# Fitting a minibinder to Drosophila C3G

The starting design is a 93-residue minibinder that lays its first two helices against a mostly helical surface of guanine nucleotide-releasing factor 2 (C3G) from Drosophila melanogaster.

Target sequence: KSLEIAEQMTLLDAELFTKIEIPEVLLFAKDQCEEKSPNLNKFTEHFNKMSYWARSKILRLQDAKEREKHVNKFIKIMKHLRKMNNYNSYLALLSALDSGPIRRLEWQKGITEEVRSFCALIDSSSSFRAYRQALAETNPPCIPYIGLILQDLTFVHVGNQDYLSKGVINFSKRWQQYNIIDNMKRFKKCAYPFRRNERIIRFFDNFKDFMGEEEMWQISEKIKPR

Starting design: SEAEFAKLFLKFILFIAKLLIRYAREKAEKGDLEWAIEILEYAIEHAKVALYIAEKALEELGDPEAKELIREAEELIKEAEKLIEELKREKEK

Predicted starting complex, target first:
Amino acid sequence: KSLEIAEQMTLLDAELFTKIEIPEVLLFAKDQCEEKSPNLNKFTEHFNKMSYWARSKILRLQDAKEREKHVNKFIKIMKHLRKMNNYNSYLALLSALDSGPIRRLEWQKGITEEVRSFCALIDSSSSFRAYRQALAETNPPCIPYIGLILQDLTFVHVGNQDYLSKGVINFSKRWQQYNIIDNMKRFKKCAYPFRRNERIIRFFDNFKDFMGEEEMWQISEKIKPR
Amino acid sequence: SEAEFAKLFLKFILFIAKLLIRYAREKAEKGDLEWAIEILEYAIEHAKVALYIAEKALEELGDPEAKELIREAEELIKEAEKLIEELKREKEK
Repeated sequence: KSLEIAEQMTLLDAELFTKIEIPEVLLFAKDQCEEKSPNLNKFTEHFNKMSYWARSKILRLQDAKEREKHVNKFIKIMKHLRKMNNYNSYLALLSALDSGPIRRLEWQKGITEEVRSFCALIDSSSSFRAYRQALAETNPPCIPYIGLILQDLTFVHVGNQDYLSKGVINFSKRWQQYNIIDNMKRFKKCAYPFRRNERIIRFFDNFKDFMGEEEMWQISEKIKPR
Repeated sequence: SEAEFAKLFLKFILFIAKLLIRYAREKAEKGDLEWAIEILEYAIEHAKVALYIAEKALEELGDPEAKELIREAEELIKEAEKLIEELKREKEK
């Protein structure tokens, strides 16, 4: 069941990822204008919806044992997502489990250790070294973390001069752009071989349990007072 | 080789310029004239980088393919500049 859920999440992500046009990504990295990148926006909004849905599902449960049961289910889903190279949904769920309102709750040591282990993959202190290494070893099909693609392209645009000196073009800047885009193109071309399950897909389309950030903190503080 | 690497890289830059021009035309057809002009300016930036690289490659290597890539880059720049002028006139109406 966790495997089937991960497969359907991945089909949704792949549909949205494939629709992103390369000009949208290039222009967004340059201009940061969300209005002009509709397909990219849909993909990033889906990432946030998945994360907030997971947070809401956990916090809405009054019983601590039920909360632990749901967290363990999300962990199983995340392990499947990792095996099928869906880094985007993997990170969406990880951001939920590692969010302040969730992380501060007392969890079994096993859960805490697994979440810490998952966070090592996206450790930003070494410029996402672990993630970049994992991605470099990954063969399609794959859904990469779009946030890092955008961050890298933005950094290339902002952090590099077009010219290194008088009359000398900064080829390194253009080469970095090429590598990022070429890698994205490679992953856009590959389809996942999963069969669509409309009942599960419709379940994800009916996200009713969204809480606002303030409500999540209020509930978290009721569960575990400061 | 370095010459073959430079040509592959140059062809990629020209591919991006072409893609941006096509994307700009789509946005202009939908009425986004200011956005289309911005996209075309970015396409020209890429094509100019490609032109510079192709000219240096021709000077150093005498490669006949570099001449064709120079022509292609120049044609993309002219196409984008003409379209920008057309869109600016349409915007003033």

Binder helix 1 runs from the target's Trp175 and Tyr178 to its Ile22 and Pro23. Helix 2 returns alongside, from the target's Leu27 and Lys36 to its Ile169 and Phe171. All structures and effects here are computed predictions, with no binding measurements behind them. Each step makes one or two swaps in the incumbent, the best design so far.

## The middle of the interface and the Leu27 patch

Step 1 is p.Ile13Arg + p.Tyr42Trp. The binder's Ile13 has no consistent target partner, while its Tyr42 rests against target Leu27 and Lys30 and hydrogen-bonds to Gln177. Predicted binding is far weaker, and the binder cannot be placed reliably. A partly buried charge or an oversized ring could be responsible, but the pair leaves that open.

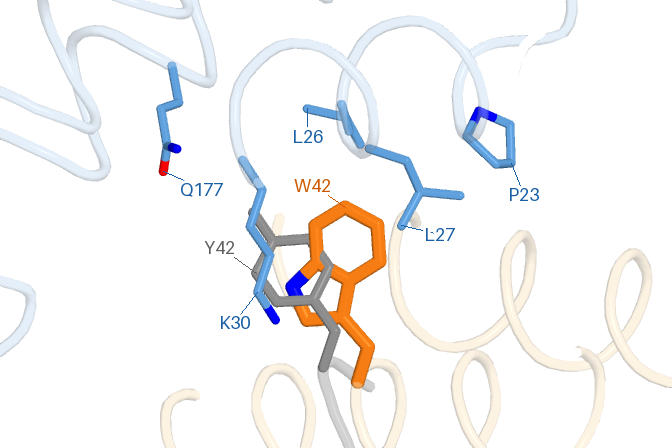
The p.Tyr42Trp swap, with the old side chain gray, the new one orange and target residues, including Leu27, Lys30 and Gln177, blue. Each close-up shows one of several predicted models, with close polar atoms joined by dashes; a bond that most other predictions lack is treated as absent in the text.

Step 2 tries p.Tyr23Phe + p.Trp35Glu. On helix 1, Tyr23 touches target Glu21, Pro23 and Leu27; on helix 2, Trp35 covers target Leu27 and Lys36. The variant scores far below the incumbent, with no dependable bound arrangement. Losing a hydroxyl may matter, as may putting a carboxylate beside a hydrophobic patch.

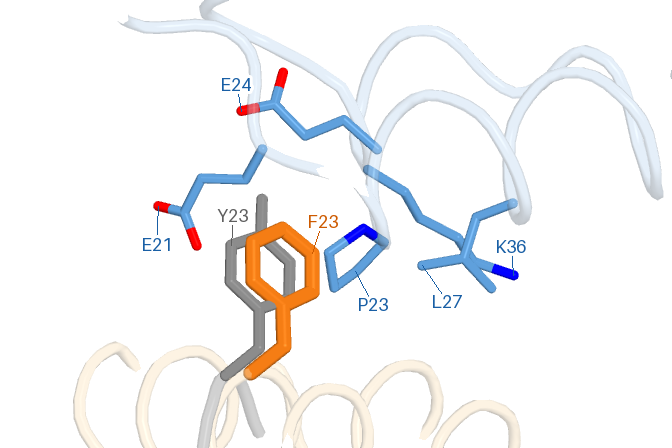
The p.Tyr23Phe swap beside target Glu21, Pro23, Leu27 and Lys36.

Step 3 combines p.Ile13Met + p.Ile39Leu. Of these binder isoleucines, only Ile39 has a steady partner, target Leu27. The predicted effect is negative, and the docking becomes uncertain. Both swaps preserve hydrophobicity, which suggests that shape matters at one or both sites.

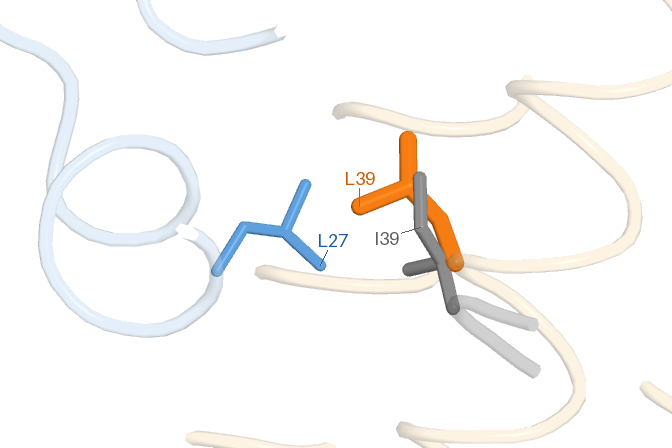
The p.Ile39Leu swap next to target Leu27.

Step 4 makes p.Ile13Leu + p.Phe15Glu on helix 1, where Ile13 lacks a regular contact and Phe15 only grazes target Lys185. Predicted binding is stronger, and this variant becomes the incumbent. Glu15 forms a salt bridge with that lysine, and Leu13 brushes target Arg174. Elsewhere, binder Tyr23 reaches target Glu24, and binder His46 hydrogen-bonds to target Gln177. Trading an underused ring for a complementary charge is a plausible explanation, though neither swap is tested alone.

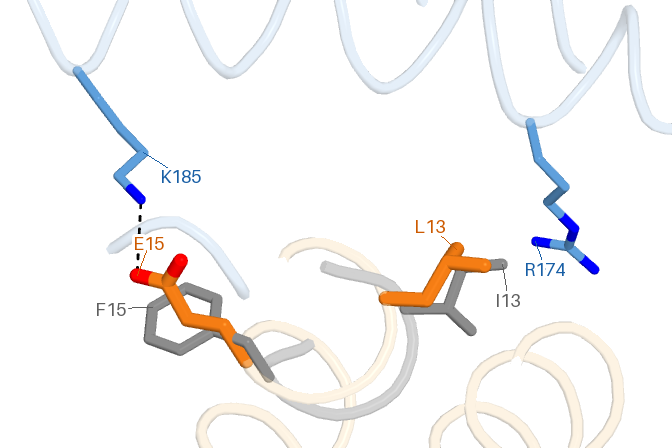
The p.Ile13Leu + p.Phe15Glu swaps with target Arg174 and Lys185.

Step 5 is p.Tyr23Met. In the incumbent, this tyrosine lies against target Glu21, Pro23, Glu24 and Leu27 and hydrogen-bonds to the backbone of Lys36. The swap is predicted to be strongly deleterious, leaving no trustworthy placement. A flexible chain probably cannot replace the broad, rigid face of a ring.

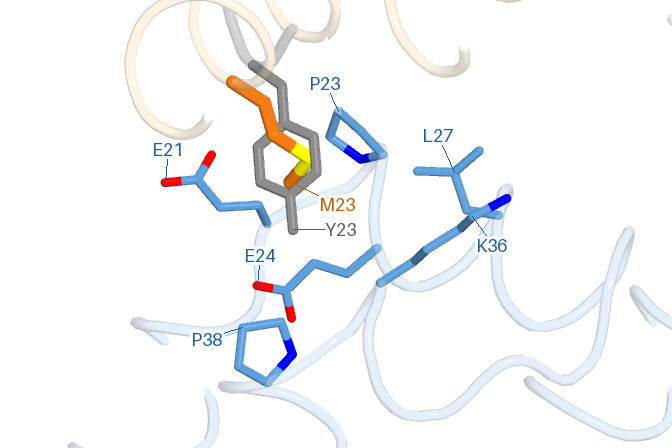
The p.Tyr23Met swap among target Glu21, Pro23, Glu24, Leu27 and Lys36.

## Helix 2 and the aromatic patch around Trp175

Step 6 brings p.Trp35Tyr + p.Val49Ile to helix 2. Trp35 now touches target Leu27, Asp31 and Lys36, and binder Val49 meets target Ile169 and Phe171. Predicted binding is slightly improved, so both swaps carry forward. Binder Tyr35 keeps only target Lys36, which gains a salt bridge to binder Asp32, while binder Ile49 meets target Ile169 and Arg174. The small gain might reflect either the charge pair or isoleucine's extra bulk.

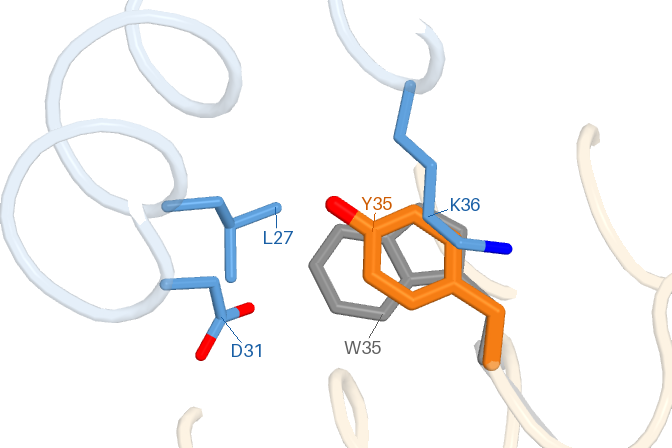
The p.Trp35Tyr swap with target Leu27, Asp31 and Lys36.

Step 7, p.Phe9Tyr, adds a hydroxyl to a helix 1 ring nestled among target Phe171, Arg174, Trp175 and Tyr178. Predicted binding is reduced. The tyrosine hydrogen-bonds to Arg174 but leaves Trp175 and Tyr178. Although binder Leu8 picks up target Trp175, distant salt bridges to target Glu21 and Lys36 disappear. Accommodating the longer, more polar side chain may shift the whole binder.

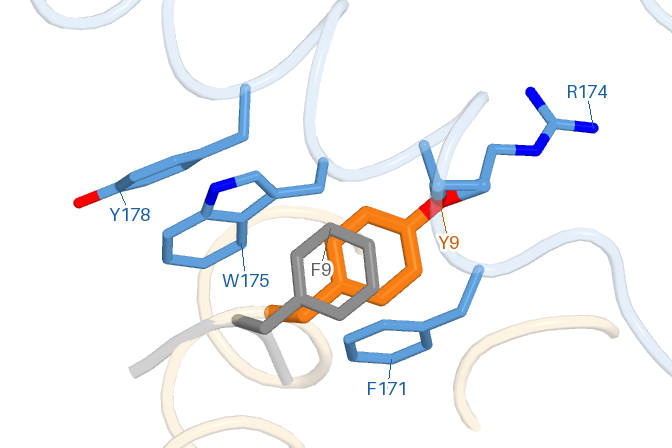
The p.Phe9Tyr swap among target Phe171, Arg174, Trp175 and Tyr178.

Step 8 is p.Tyr42Gln, replacing the helix 2 ring that covers target Leu27 and Lys30. It scores far below the incumbent. Glutamine scarcely reaches either residue, and other losses include the contact between binder Leu20 and target Leu27. The site seems to need a broad surface against the leucine and the lysine's hydrocarbon stem.

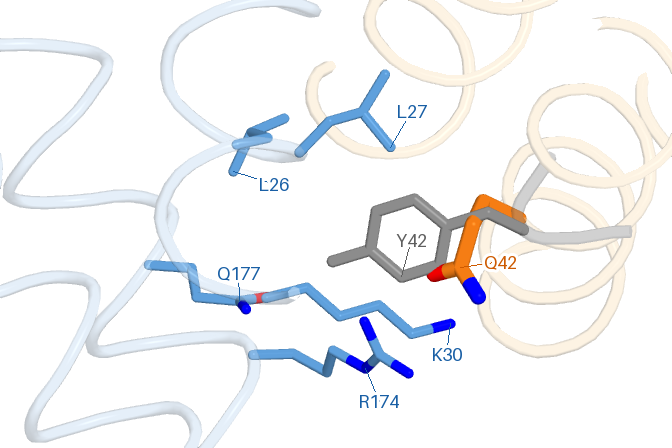
The p.Tyr42Gln swap near target Leu27, Lys30 and Gln177.

Step 9 tests p.Phe5Leu near the start of helix 1, where phenylalanine leans on target Trp175. Predicted binding is essentially unchanged, and the incumbent stays. Leucine touches the same tryptophan, so this contact apparently does not require an aromatic partner.

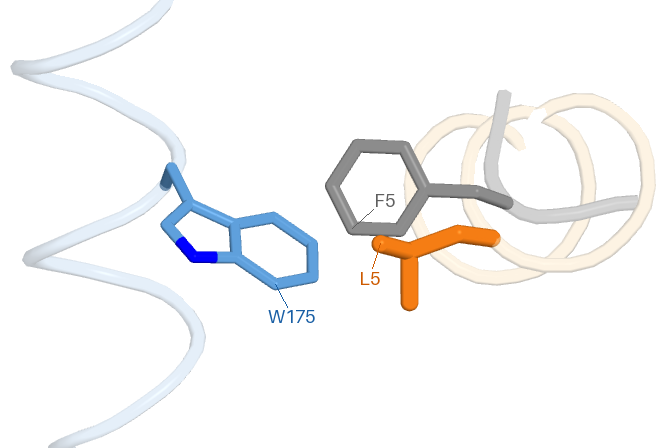
The p.Phe5Leu swap beside target Trp175.

Step 10, p.Ile39Phe, enlarges a helix 2 residue that sits on target Leu27. The predicted effect is strongly negative, and no convincing complex emerges. The ring may be too large for a snug space, and a need for isoleucine's particular shape would also fit step 3.

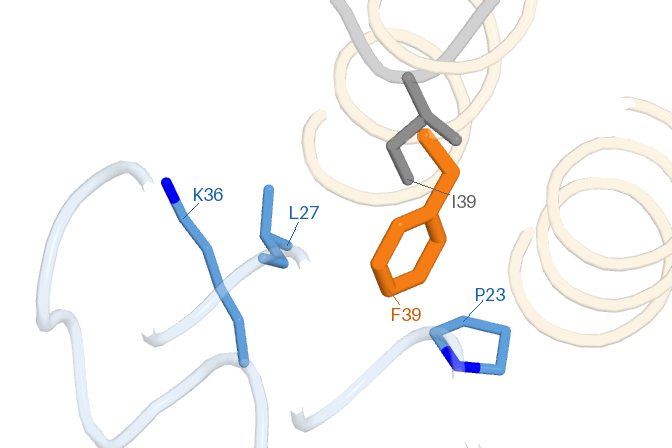
The p.Ile39Phe swap with target Pro23, Leu27 and Lys36.

Step 11 applies p.Phe9Ile to the ring surrounded by target Phe171, Arg174, Trp175 and Tyr178. Predicted binding is much stronger, making this the incumbent. Isoleucine retains all those partners except Tyr178. Binder Phe5 and Ala6 now reach target Phe171, and binder Phe12 reaches target Gln177, although the Glu45 salt bridge and His46 hydrogen bond from helix 2 are lost. A compact side chain may let helix 1 settle closer, consistent with the larger tyrosine's decline.

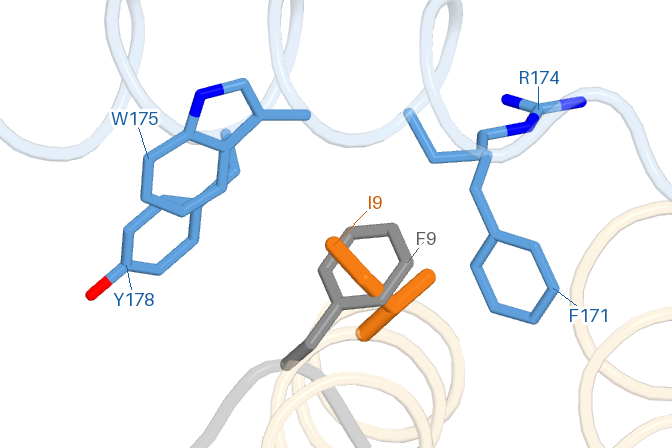
The p.Phe9Ile swap among target Phe171, Arg174, Trp175 and Tyr178.

## The flanks of helix 1

Step 12 is p.Tyr23His, at the ring spanning target Glu21, Pro23, Glu24 and Leu27 and bonded to the Lys36 backbone. The swap is predicted to be neutral and is not kept. Histidine rests on target Pro23 and hydrogen-bonds to Glu21, which loses its salt bridge to binder Arg22. Given the methionine result, a flat ring against the proline may matter more than the backbone bond.

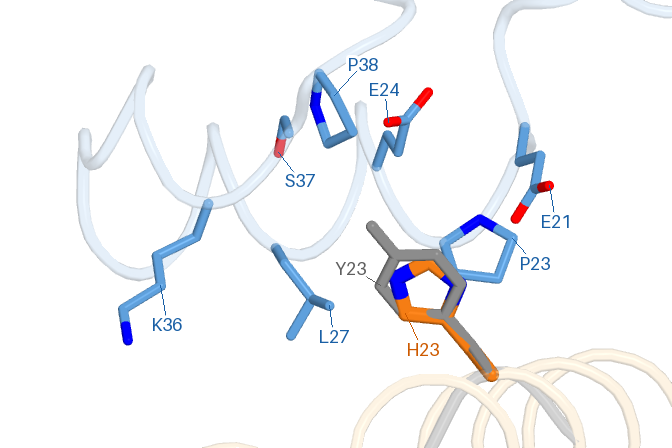
The p.Tyr23His swap near target Glu21, Pro23, Leu27 and Lys36.

Step 13 pairs p.Leu8Trp + p.Leu19Asp. The first leucine touches target Tyr178, the second target Ile22 and Pro23. The variant scores about level with the incumbent, which remains. Binder Trp8 spans target Trp175 and Tyr178, while binder Asp19 keeps only target Pro23. A gain could be offsetting a loss, or both positions could simply be tolerant.

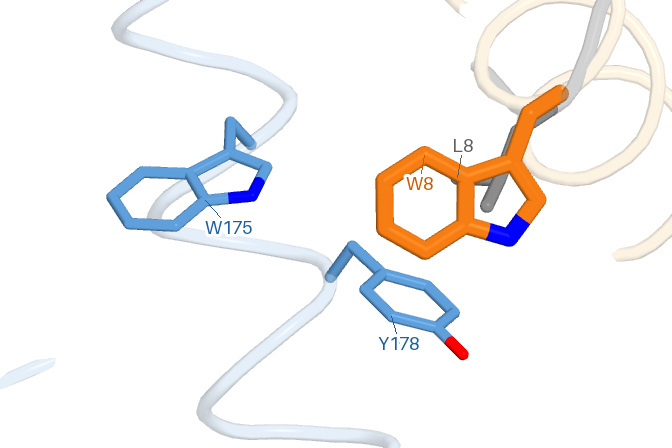
The p.Leu8Trp swap beside target Trp175 and Tyr178.

Step 14 tries p.Phe5Lys + p.Lys27Val. Binder Phe5 contacts target Phe171 and Trp175, and binder Lys27 hydrogen-bonds to the backbone of target Lys36. Predicted binding is about the same, and neither swap is adopted. The new lysine still lies on Trp175, perhaps through its hydrocarbon stem, while the valine has no lasting partner. Binder Ala6, Leu8 and Leu13 also lose packing, so the contacts do not explain the even result.

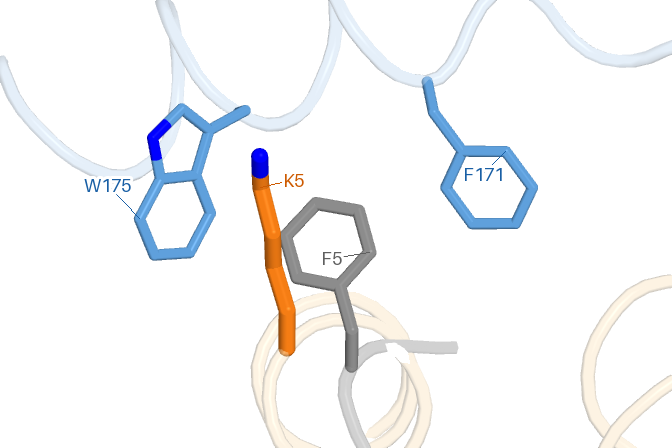
The p.Phe5Lys swap with target Phe171 and Trp175.

## The interface as a whole

The best design comes from step 11 and scores far above the start. It carries p.Phe9Ile + p.Ile13Leu + p.Phe15Glu + p.Trp35Tyr + p.Val49Ile, and its interface is predicted with confidence.

Final design: SEAEFAKLILKFLLEIAKLLIRYAREKAEKGDLEYAIEILEYAIEHAKIALYIAEKALEELGDPEAKELIREAEELIKEAEKLIEELKREKEK

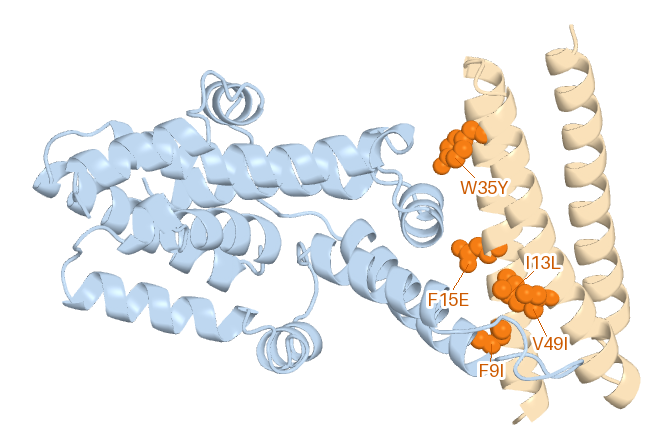
The final complex, with the target pale blue, the binder pale orange and side chains that differ from the start as orange spheres.

The predictions favor a binder that covers two hydrophobic patches with carefully sized side chains. Around target Pro23 and Leu27, they prefer a ring at binder position 23 (tyrosine or histidine), isoleucine at 39 and tyrosine at 42. Against target Phe171 and Trp175, they prefer compact isoleucine at binder position 9.

Glutamate at binder position 15, facing target Lys185, is favored together with leucine at 13, as is, more modestly, tyrosine at 35 with isoleucine at 49. Binder position 5 is permissive, and 8, 19 and 27 may be too, though they change only in pairs.

The binder substitutions to avoid, according to the predictions, are tyrosine at 9, methionine at 23, phenylalanine at 39 and glutamine at 42. On this surface, a close fit appears to count for more than an extra hydrogen bond.